# Shaping a minibinder for a peroxiredoxin

The target, a peroxiredoxin from Hyphomicrobiales: MKRFGSAAWSGALRDGGGSVSTESGALDEYAFTFFSRYGDKPGTNPEELIGAAHAACFTMSFVRMLGTANLVPEHLDARSEVEIEKDGEGFRITSVHLSVTAKIPGTDDETFQSLAHNAKAFCPVSKLMNVDISFEAKLVP

The starting binder, 67 residues long: GKLTPAEKKENKRQRRIVTDIFEAIFAVLEKLEKKLAGKGFTKEAKAVDKLMDKIFDIMWDITKALQ

Predicted complex (target, then binder):
């Protein structure tokens, strides 16, 4: 199965701008600039897109793991925070923090933690990353 | 400790202002660099480019402090 995303750019790095699109149209020429990535101007950036993909991949992997234990989540909220830092004259993604808050009837915390950690480890996007992924999972009543 | 929701909102507002200020600074310096280069003042144009690198470092540090 193949999926694609695309980007376009016009102009120079600091005074130009670009757009990001996805095959499904979830993003459709959504703007990004030098300042939406390296400052706080409105727009998207590669780091938040990686975070969204990671949170989604983890969520589906966790639902699958829960299914092997005959559990169905009432609700899952996952978040992946992707940190970029200077690295010499360039930049590097230095860390990722993945977190989930879940309401899952019929599970205890020990079972929940075990399944969540397995989902983090086996998520294909987690496996793609060459940085440490810190992880926090919280079961709510 | 950790920032309150109100402090996070204020920091985000400040980060946006910082970004807008530095964007304006870069716009002026980009024009200056291009003008100097176009007139054959290559050393001076490179010096302006190096200045923009240092100014970016300052913007980065301020933005990180307001996380």
């Amino acid at each position: 199965m193949k999926r694609f995303g695309s980007a376009a750019w016009s102009g120079a790095l600091r005074d130009g701008g670009g757009s990001v699109s996805t095959e499904s149209g979830a993003l459709d020429e959504y703007a990004f600039t030098f300042f939406s990535r390296y400052g706080d101007k409105p727009g998207t950036n590669p780091e938040e897109l990686i975070g969204a993909a990671h949170a989604a991949c983890f969520t589906m992997s966790f639902v699958r793991m829960l299914g092997t234990a005959n559990l169905v989540p009432e609700h899952l909220d996952a978040r992946s925070e992707v940190e970029i830092e200077k690295d010499g004259e360039g930049f590097r993604i230095t860390s990722v923090h993945l977190s989930v808050t879940a309401k899952i009837p019929g599970t205890d915390d020990e079972t929940f933690q075990s399944l969540a950690h397995n989902a983090k480890a086996f998520c294909p996007v987690s496996k793609l990353m060459n940085v440490d992924i810190s992880f926090e999972a919280k079961l709510v009543p | 400790g950790k920032l309150t929701p109100a402090e996070k909102k204020e920091n985000k507002r400040q980060r946006r202002i910082v970004t807008d200020i530095f964007e304006a600074i870069f716009a002026v310096l980009e024009k200056l660099e291009k003008k100097l280069a176009g007139k054959g003042f290559t050393k001076e144009a490179k010096a302006v480019d190096k200045l923009m690198d240092k100014i970016f470092d300052i913007m980065w540090d301020i933005t990180k402090a307001l996380q």

The binder's two helices lie across the target's aromatic Phe34, Phe35, Tyr38 and Phe91. Around these, the target offers loops carrying Arg14, Asp15 and Gly39 to Pro42, and a strand spanning Glu83 to Lys86. All structures and outcomes here are a model's predictions, unverified by measurement.

Mutations are always in the binder. Each mutant is made from and compared with the current lead, the best design so far.

## The aromatic patch and its rim

Q: Which direction does binding move with tyrosine in place of Lys12, methionine in place of Phe26 and glutamate in place of Asp57?

A: Predicted binding stays about flat, so the starting design remains. Met26 keeps phenylalanine's contacts with target Arg14 and Phe35, position 12 stays peripheral, and Glu57 loses the salt bridge to target Lys86.

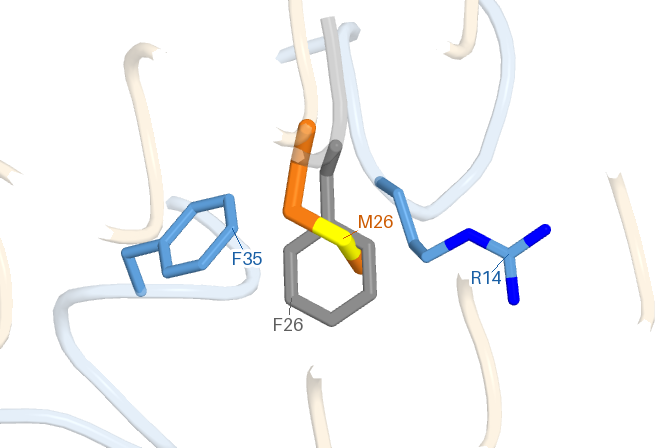
Methionine (orange) in place of Phe26 (gray), with target Arg14 and Phe35 (blue). Throughout, dashed lines are the polar contacts of just the one model drawn; some don't hold up in repeat predictions, and the text doesn't count them.

Q: Do serine in place of Asp57 and phenylalanine in place of Trp60 leave binding unchanged?

A: No, predicted binding goes up, and both are kept. On helix 2, Ser57 trades the salt bridge to target Lys86 for hydrogen bonds. Phe60 reaches the same target residues as tryptophan, including Tyr38, Ile84 and Phe91, suggesting a smaller ring suffices.

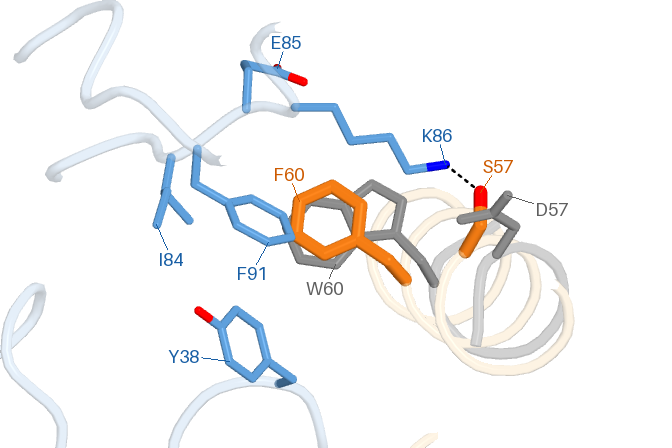
Phe60 and Ser57 replacing tryptophan and aspartate, near target Tyr38, Lys86 and Phe91.

Q: Do leucine in place of Phe26, tryptophan in place of Met52 and valine in place of Thr63 push affinity up or down?

A: Up, the model predicts, making this the current lead. Trp52 retains target Arg14 and adds Phe34, plausibly through its broad ring. Val63 settles against target Gly39, while Leu26 keeps target Phe35 but leaves Arg14. No mutation can be credited alone.

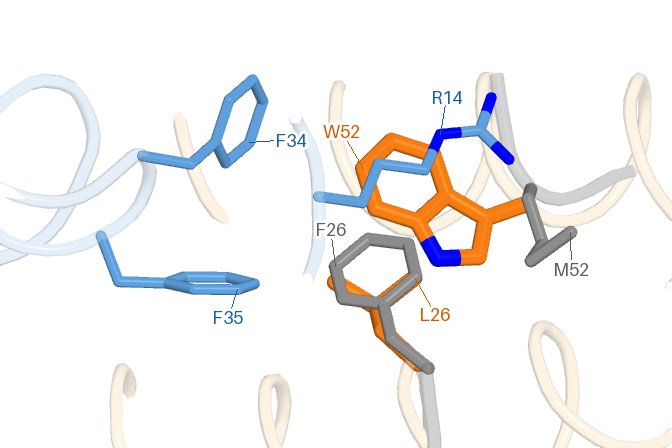
Leu26 and Trp52 replacing phenylalanine and methionine, near target Arg14, Phe34 and Phe35.

Q: Is the binder worse with proline in place of Lys2, asparagine in place of Asp49 and tyrosine in place of Asp61?

A: No, it is predicted to bind about the same, and the current lead stands. Salt bridges to target Glu136, Arg14 and Lys86 give way, respectively, to no lasting contact, a hydrogen bond and packing.

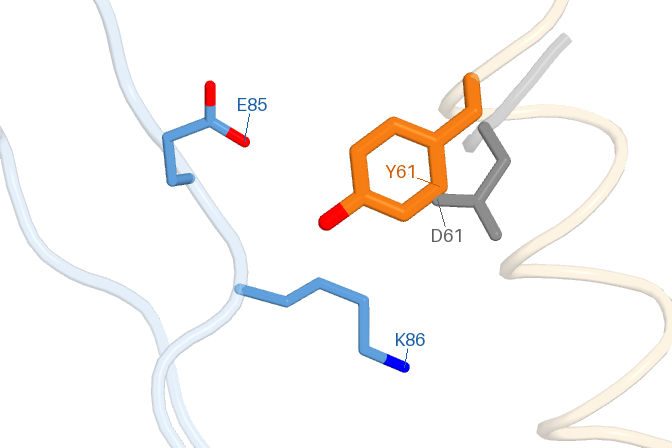
Tyrosine in place of Asp61, near target Glu85 and Lys86.

Q: Do tryptophan in place of Glu23, valine in place of Leu26 and aspartate in place of Ser57 affect binding at all?

A: Yes, they greatly weaken predicted binding and are dropped. Val26 still touches target Phe35 and Asp57 regains its salt bridge, but Trp23 cannot pair with the charge of target Lys41, a possible cause.

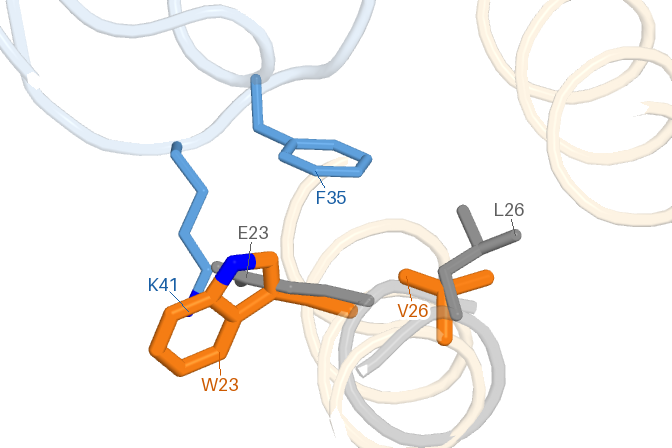
Trp23 and Val26 replacing glutamate and leucine, near target Phe35 and Lys41.

Q: Which way does binding move with phenylalanine in place of Lys12, serine in place of Phe56 and tyrosine in place of Asp61?

A: Upward in the prediction, and all three carry forward. Phe12 loses a salt bridge to target Asp40, Ser56 keeps target Phe34 but leaves Tyr38 and Phe91, and Tyr61 swaps charge pairing for packing at target Lys86. These contacts do not readily explain the gain.

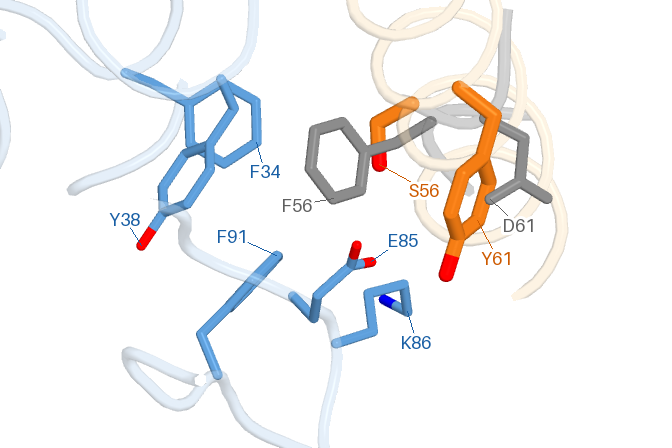
Ser56 and Tyr61 replacing phenylalanine and aspartate, near target Phe34, Tyr38 and Lys86.

## The loops and the periphery

Q: Is binding unchanged by histidine in place of Thr19 and aspartate in place of Trp52?

A: No, predicted binding falls sharply. The mutant cannot be placed reliably and is discarded. Thr19 fits against target Phe35 and hydrogen-bonds to the target's Asp40 backbone, where histidine may be too bulky. Aspartate probably cannot replace tryptophan's packing.

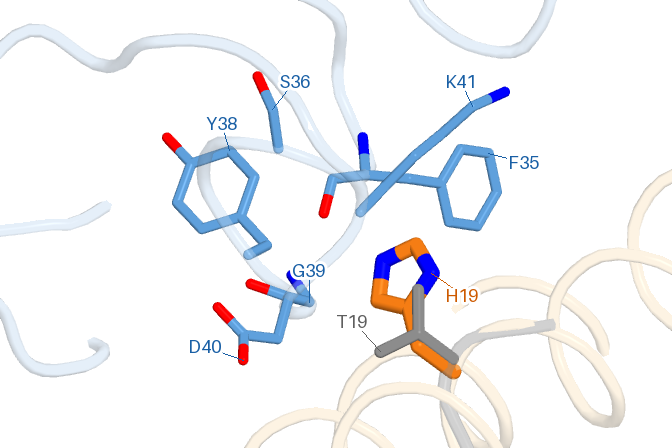
Histidine in place of Thr19, overlaid on the earlier pose near target Phe35 and Asp40.

Q: Do proline in place of Lys2, alanine in place of Asp20 and serine in place of Glu33 raise or lower affinity?

A: They raise computed affinity and are kept. None of these positions touches the target steadily, before or after. Binder Asp49 gains packing against target Arg14, but the cause remains unclear.

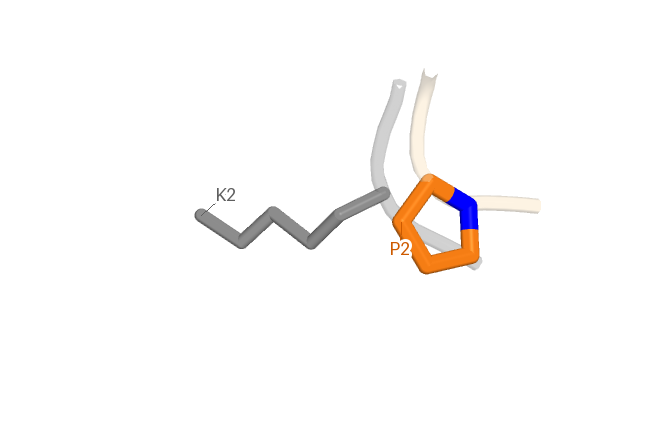
Proline in place of Lys2, with no target residue nearby.

Q: Is binding worse with methionine in place of Leu26, leucine in place of Glu30 and glutamine in place of Asp49?

A: No, it is expected to be similar, and the current lead stays. Met26 still meets target Phe35. Leu30 and Gln49 lose salt bridges to target Arg14 but stay against it, so packing may suffice there.

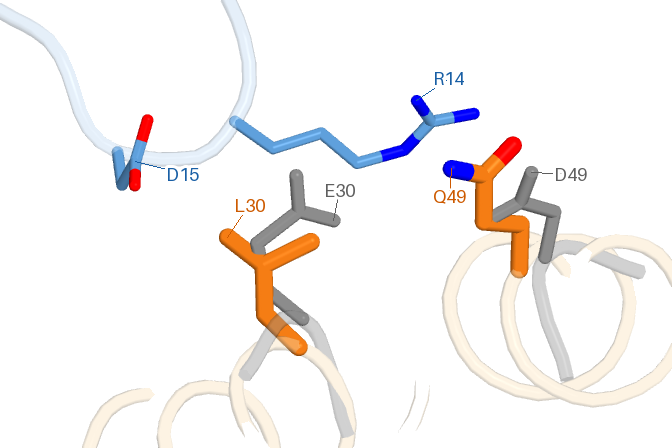
Leu30 and Gln49 replacing glutamate and aspartate, near target Arg14 and Asp15.

Q: Does anything happen to binding with histidine in place of Arg16, glutamate in place of Asp49 and alanine in place of Phe60?

A: Yes, modelled binding weakens greatly, leaving no trustworthy placement, and the mutant is dropped. Alanine removes the ring that lies against target Tyr38, Ile84 and Phe91, a likely cost. Arg16's hydrogen bond to target Asp40 and Asp49's hold on target Arg14 may also suffer.

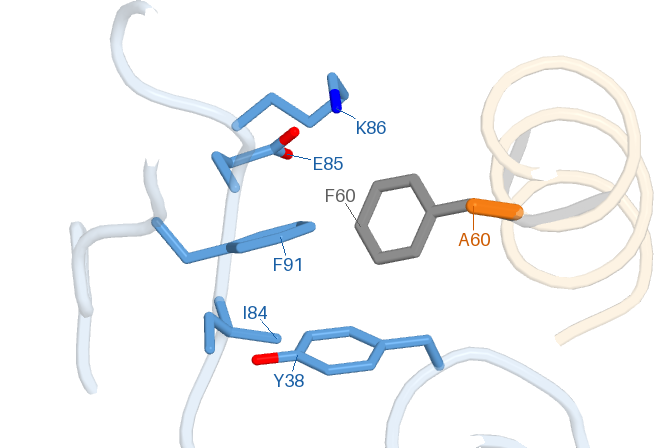
Alanine in place of Phe60, overlaid on the earlier pose near target Tyr38, Ile84 and Phe91.

## The charged edges

Q: Where does binding go with methionine in place of Phe12, lysine in place of Arg15 and proline in place of Lys64?

A: Far downward in the model, so none is kept. Position 12 stays marginal, Lys15 loses the salt bridge to target Asp40, and Pro64 loses those to target Glu83 and Glu85. Proline may also distort helix 2.

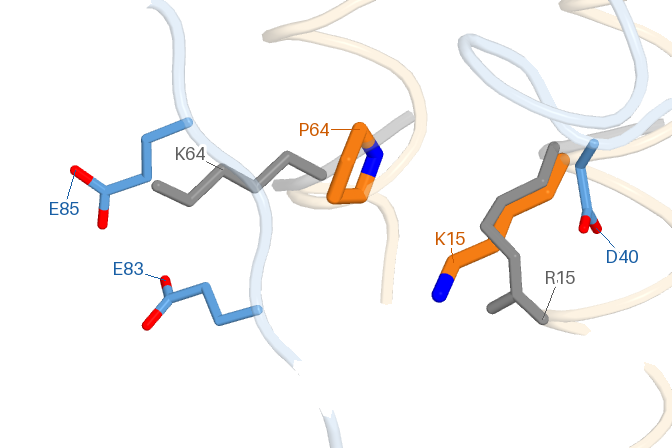
Lys15 and Pro64 replacing arginine and lysine, near target Asp40, Glu83 and Glu85.

Q: Do leucine in place of Met59 and arginine in place of Lys64 leave binding unchanged?

A: No, predicted binding goes down, and both are dropped. Leu59 keeps target Phe35 and Gly39, while Arg64 pairs with target Glu85 but loses Glu83. Shape may matter even when chemistry is conserved.

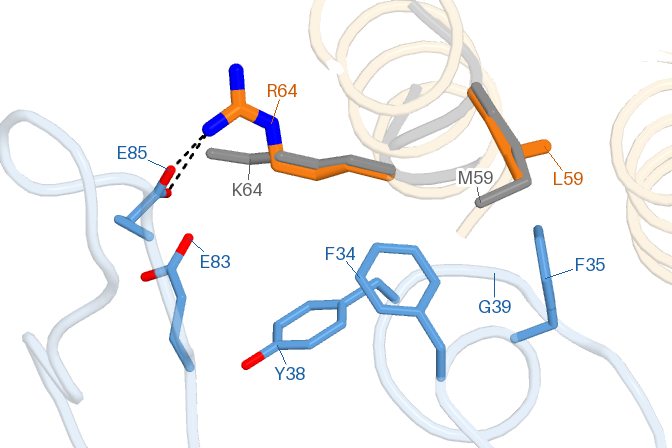
Leu59 and Arg64 replacing methionine and lysine, near target Phe35, Glu83 and Glu85.

Q: Does affinity rise or fall with lysine in place of Glu23, glycine in place of Glu30 and valine in place of Lys34?

A: Predicted affinity falls steeply, and the mutant, whose placement is uncertain, is discarded. The original residues form salt bridges with target Lys41, Arg14 and Asp15, respectively. Lys23 may repel target Lys41, and glycine may loosen helix 1.

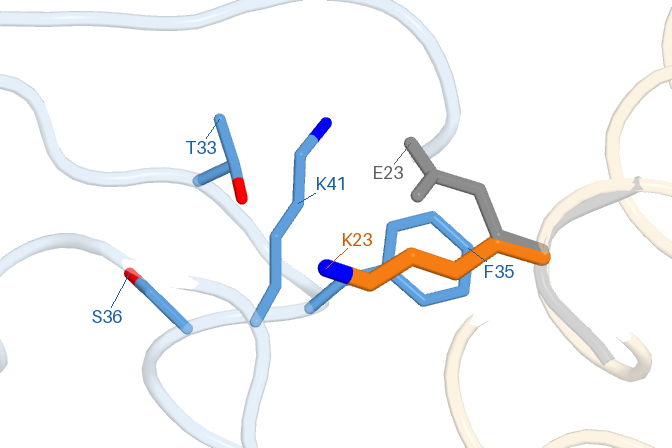
Lysine in place of Glu23, overlaid on the earlier pose near target Phe35 and Lys41.

## Around target Arg14 and Lys86

Q: Do tyrosine in place of Phe12 and tyrosine in place of Leu26 do anything to binding?

A: Yes, they sharply weaken computed binding, and neither is kept. Position 12 still only grazes target Asp40. Tyr26 leaves target Phe35 for Arg14 and Asp15, perhaps displacing binder Glu30, which loses its salt bridge.

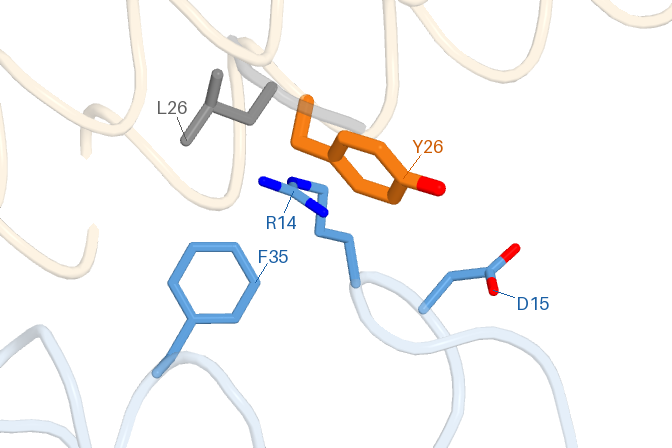
Tyrosine in place of Leu26, near target Arg14, Asp15 and Phe35.

Q: Is the binder worse with methionine in place of Trp52, tyrosine in place of Phe60 and aspartate in place of Tyr61?

A: Yes, it is predicted to bind far worse and is set aside. Met52 loses target Phe34. Tyr60 leaves target Tyr38 and hydrogen-bonds to the target's Ile84 backbone, while Asp61 trades packing for a salt bridge with target Lys86.

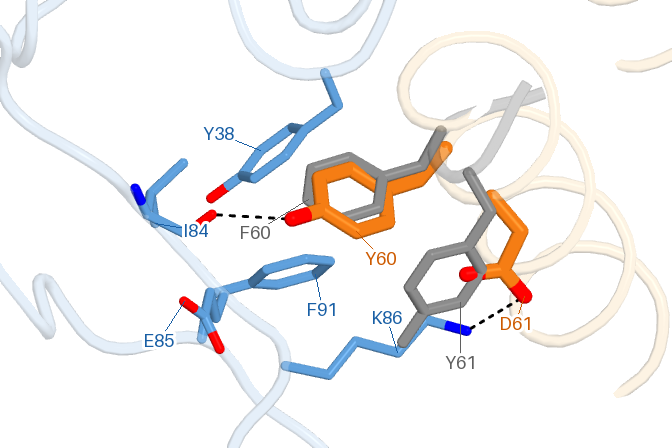
Tyr60 and Asp61 replacing phenylalanine and tyrosine, near target Tyr38, Ile84 and Lys86.

Q: Which direction does binding take with tyrosine in place of Trp52, tryptophan in place of Ser57 and alanine in place of Phe60?

A: Steeply downward, as modelled, so the current lead holds. Tyr52 loses target Phe34, Trp57 loses the hydrogen bond to target Lys86, and Ala60 reaches only target Tyr38. Reduced nonpolar packing is a plausible cause.

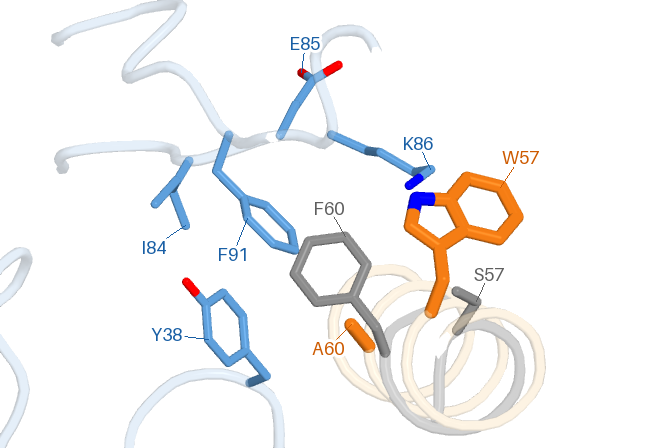
Ala60 and Trp57 replacing phenylalanine and serine, near target Tyr38, Lys86 and Phe91.

Q: Is binding unchanged with just methionine in place of Trp52 and aspartate in place of Tyr61?

A: No, predicted binding drops sharply even with Phe60 intact, and the pair is discarded. Met52 loses target Phe34 and only brushes Arg14, which also parts from binder Glu30. Asp61's salt bridge to target Lys86 apparently cannot compensate.

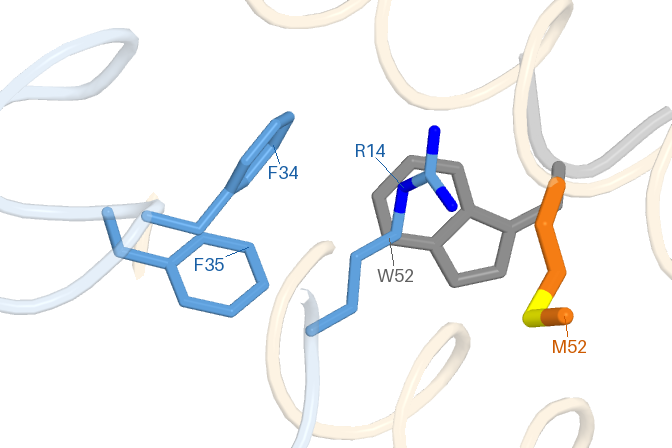
Methionine in place of Trp52, near target Arg14, Phe34 and Phe35.

## The whole interface

The best design carries Pro2, Phe12, Ala20, Leu26, Ser33, Trp52, Ser56, Ser57, Phe60, Tyr61 and Val63. It is predicted to bind far better than the starting design, with a confidently modelled interface.

Its sequence: GPLTPAEKKENFRQRRIVTAIFEAILAVLEKLSKKLAGKGFTKEAKAVDKLWDKISSIMFYIVKALQ

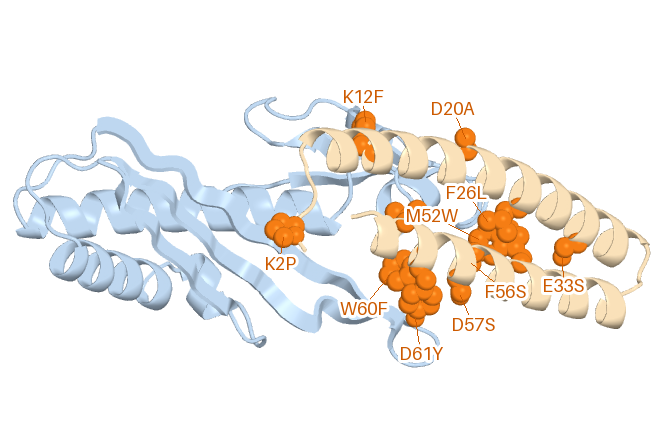
The final complex, with the target pale blue, the binder pale orange and mutated side chains as orange spheres.

Because mutations come in groups, preferences at single positions are inferences. The predictions favor a nonpolar center on the binder: phenylalanine at 60 against target Tyr38, Ile84 and Phe91, tryptophan at 52 spanning target Arg14 and Phe34, and Leu26 and Met59 on target Phe35. A compact Thr19 suits the target's Asp40 loop, while Ser57 and Tyr61 offer target Lys86 hydrogen bonding and packing.

At the edges they favor complementary charges: Arg15 for target Asp40, Glu23 for target Lys41, Lys34 for target Asp15, and Lys64 for target Glu83 and Glu85. The binder's acids at 30 and 49 seem more replaceable. The predictions argue against alanine at 60, smaller residues at 52, tyrosine at 26, removing the acid at 23, and proline or glycine within the contacting helices.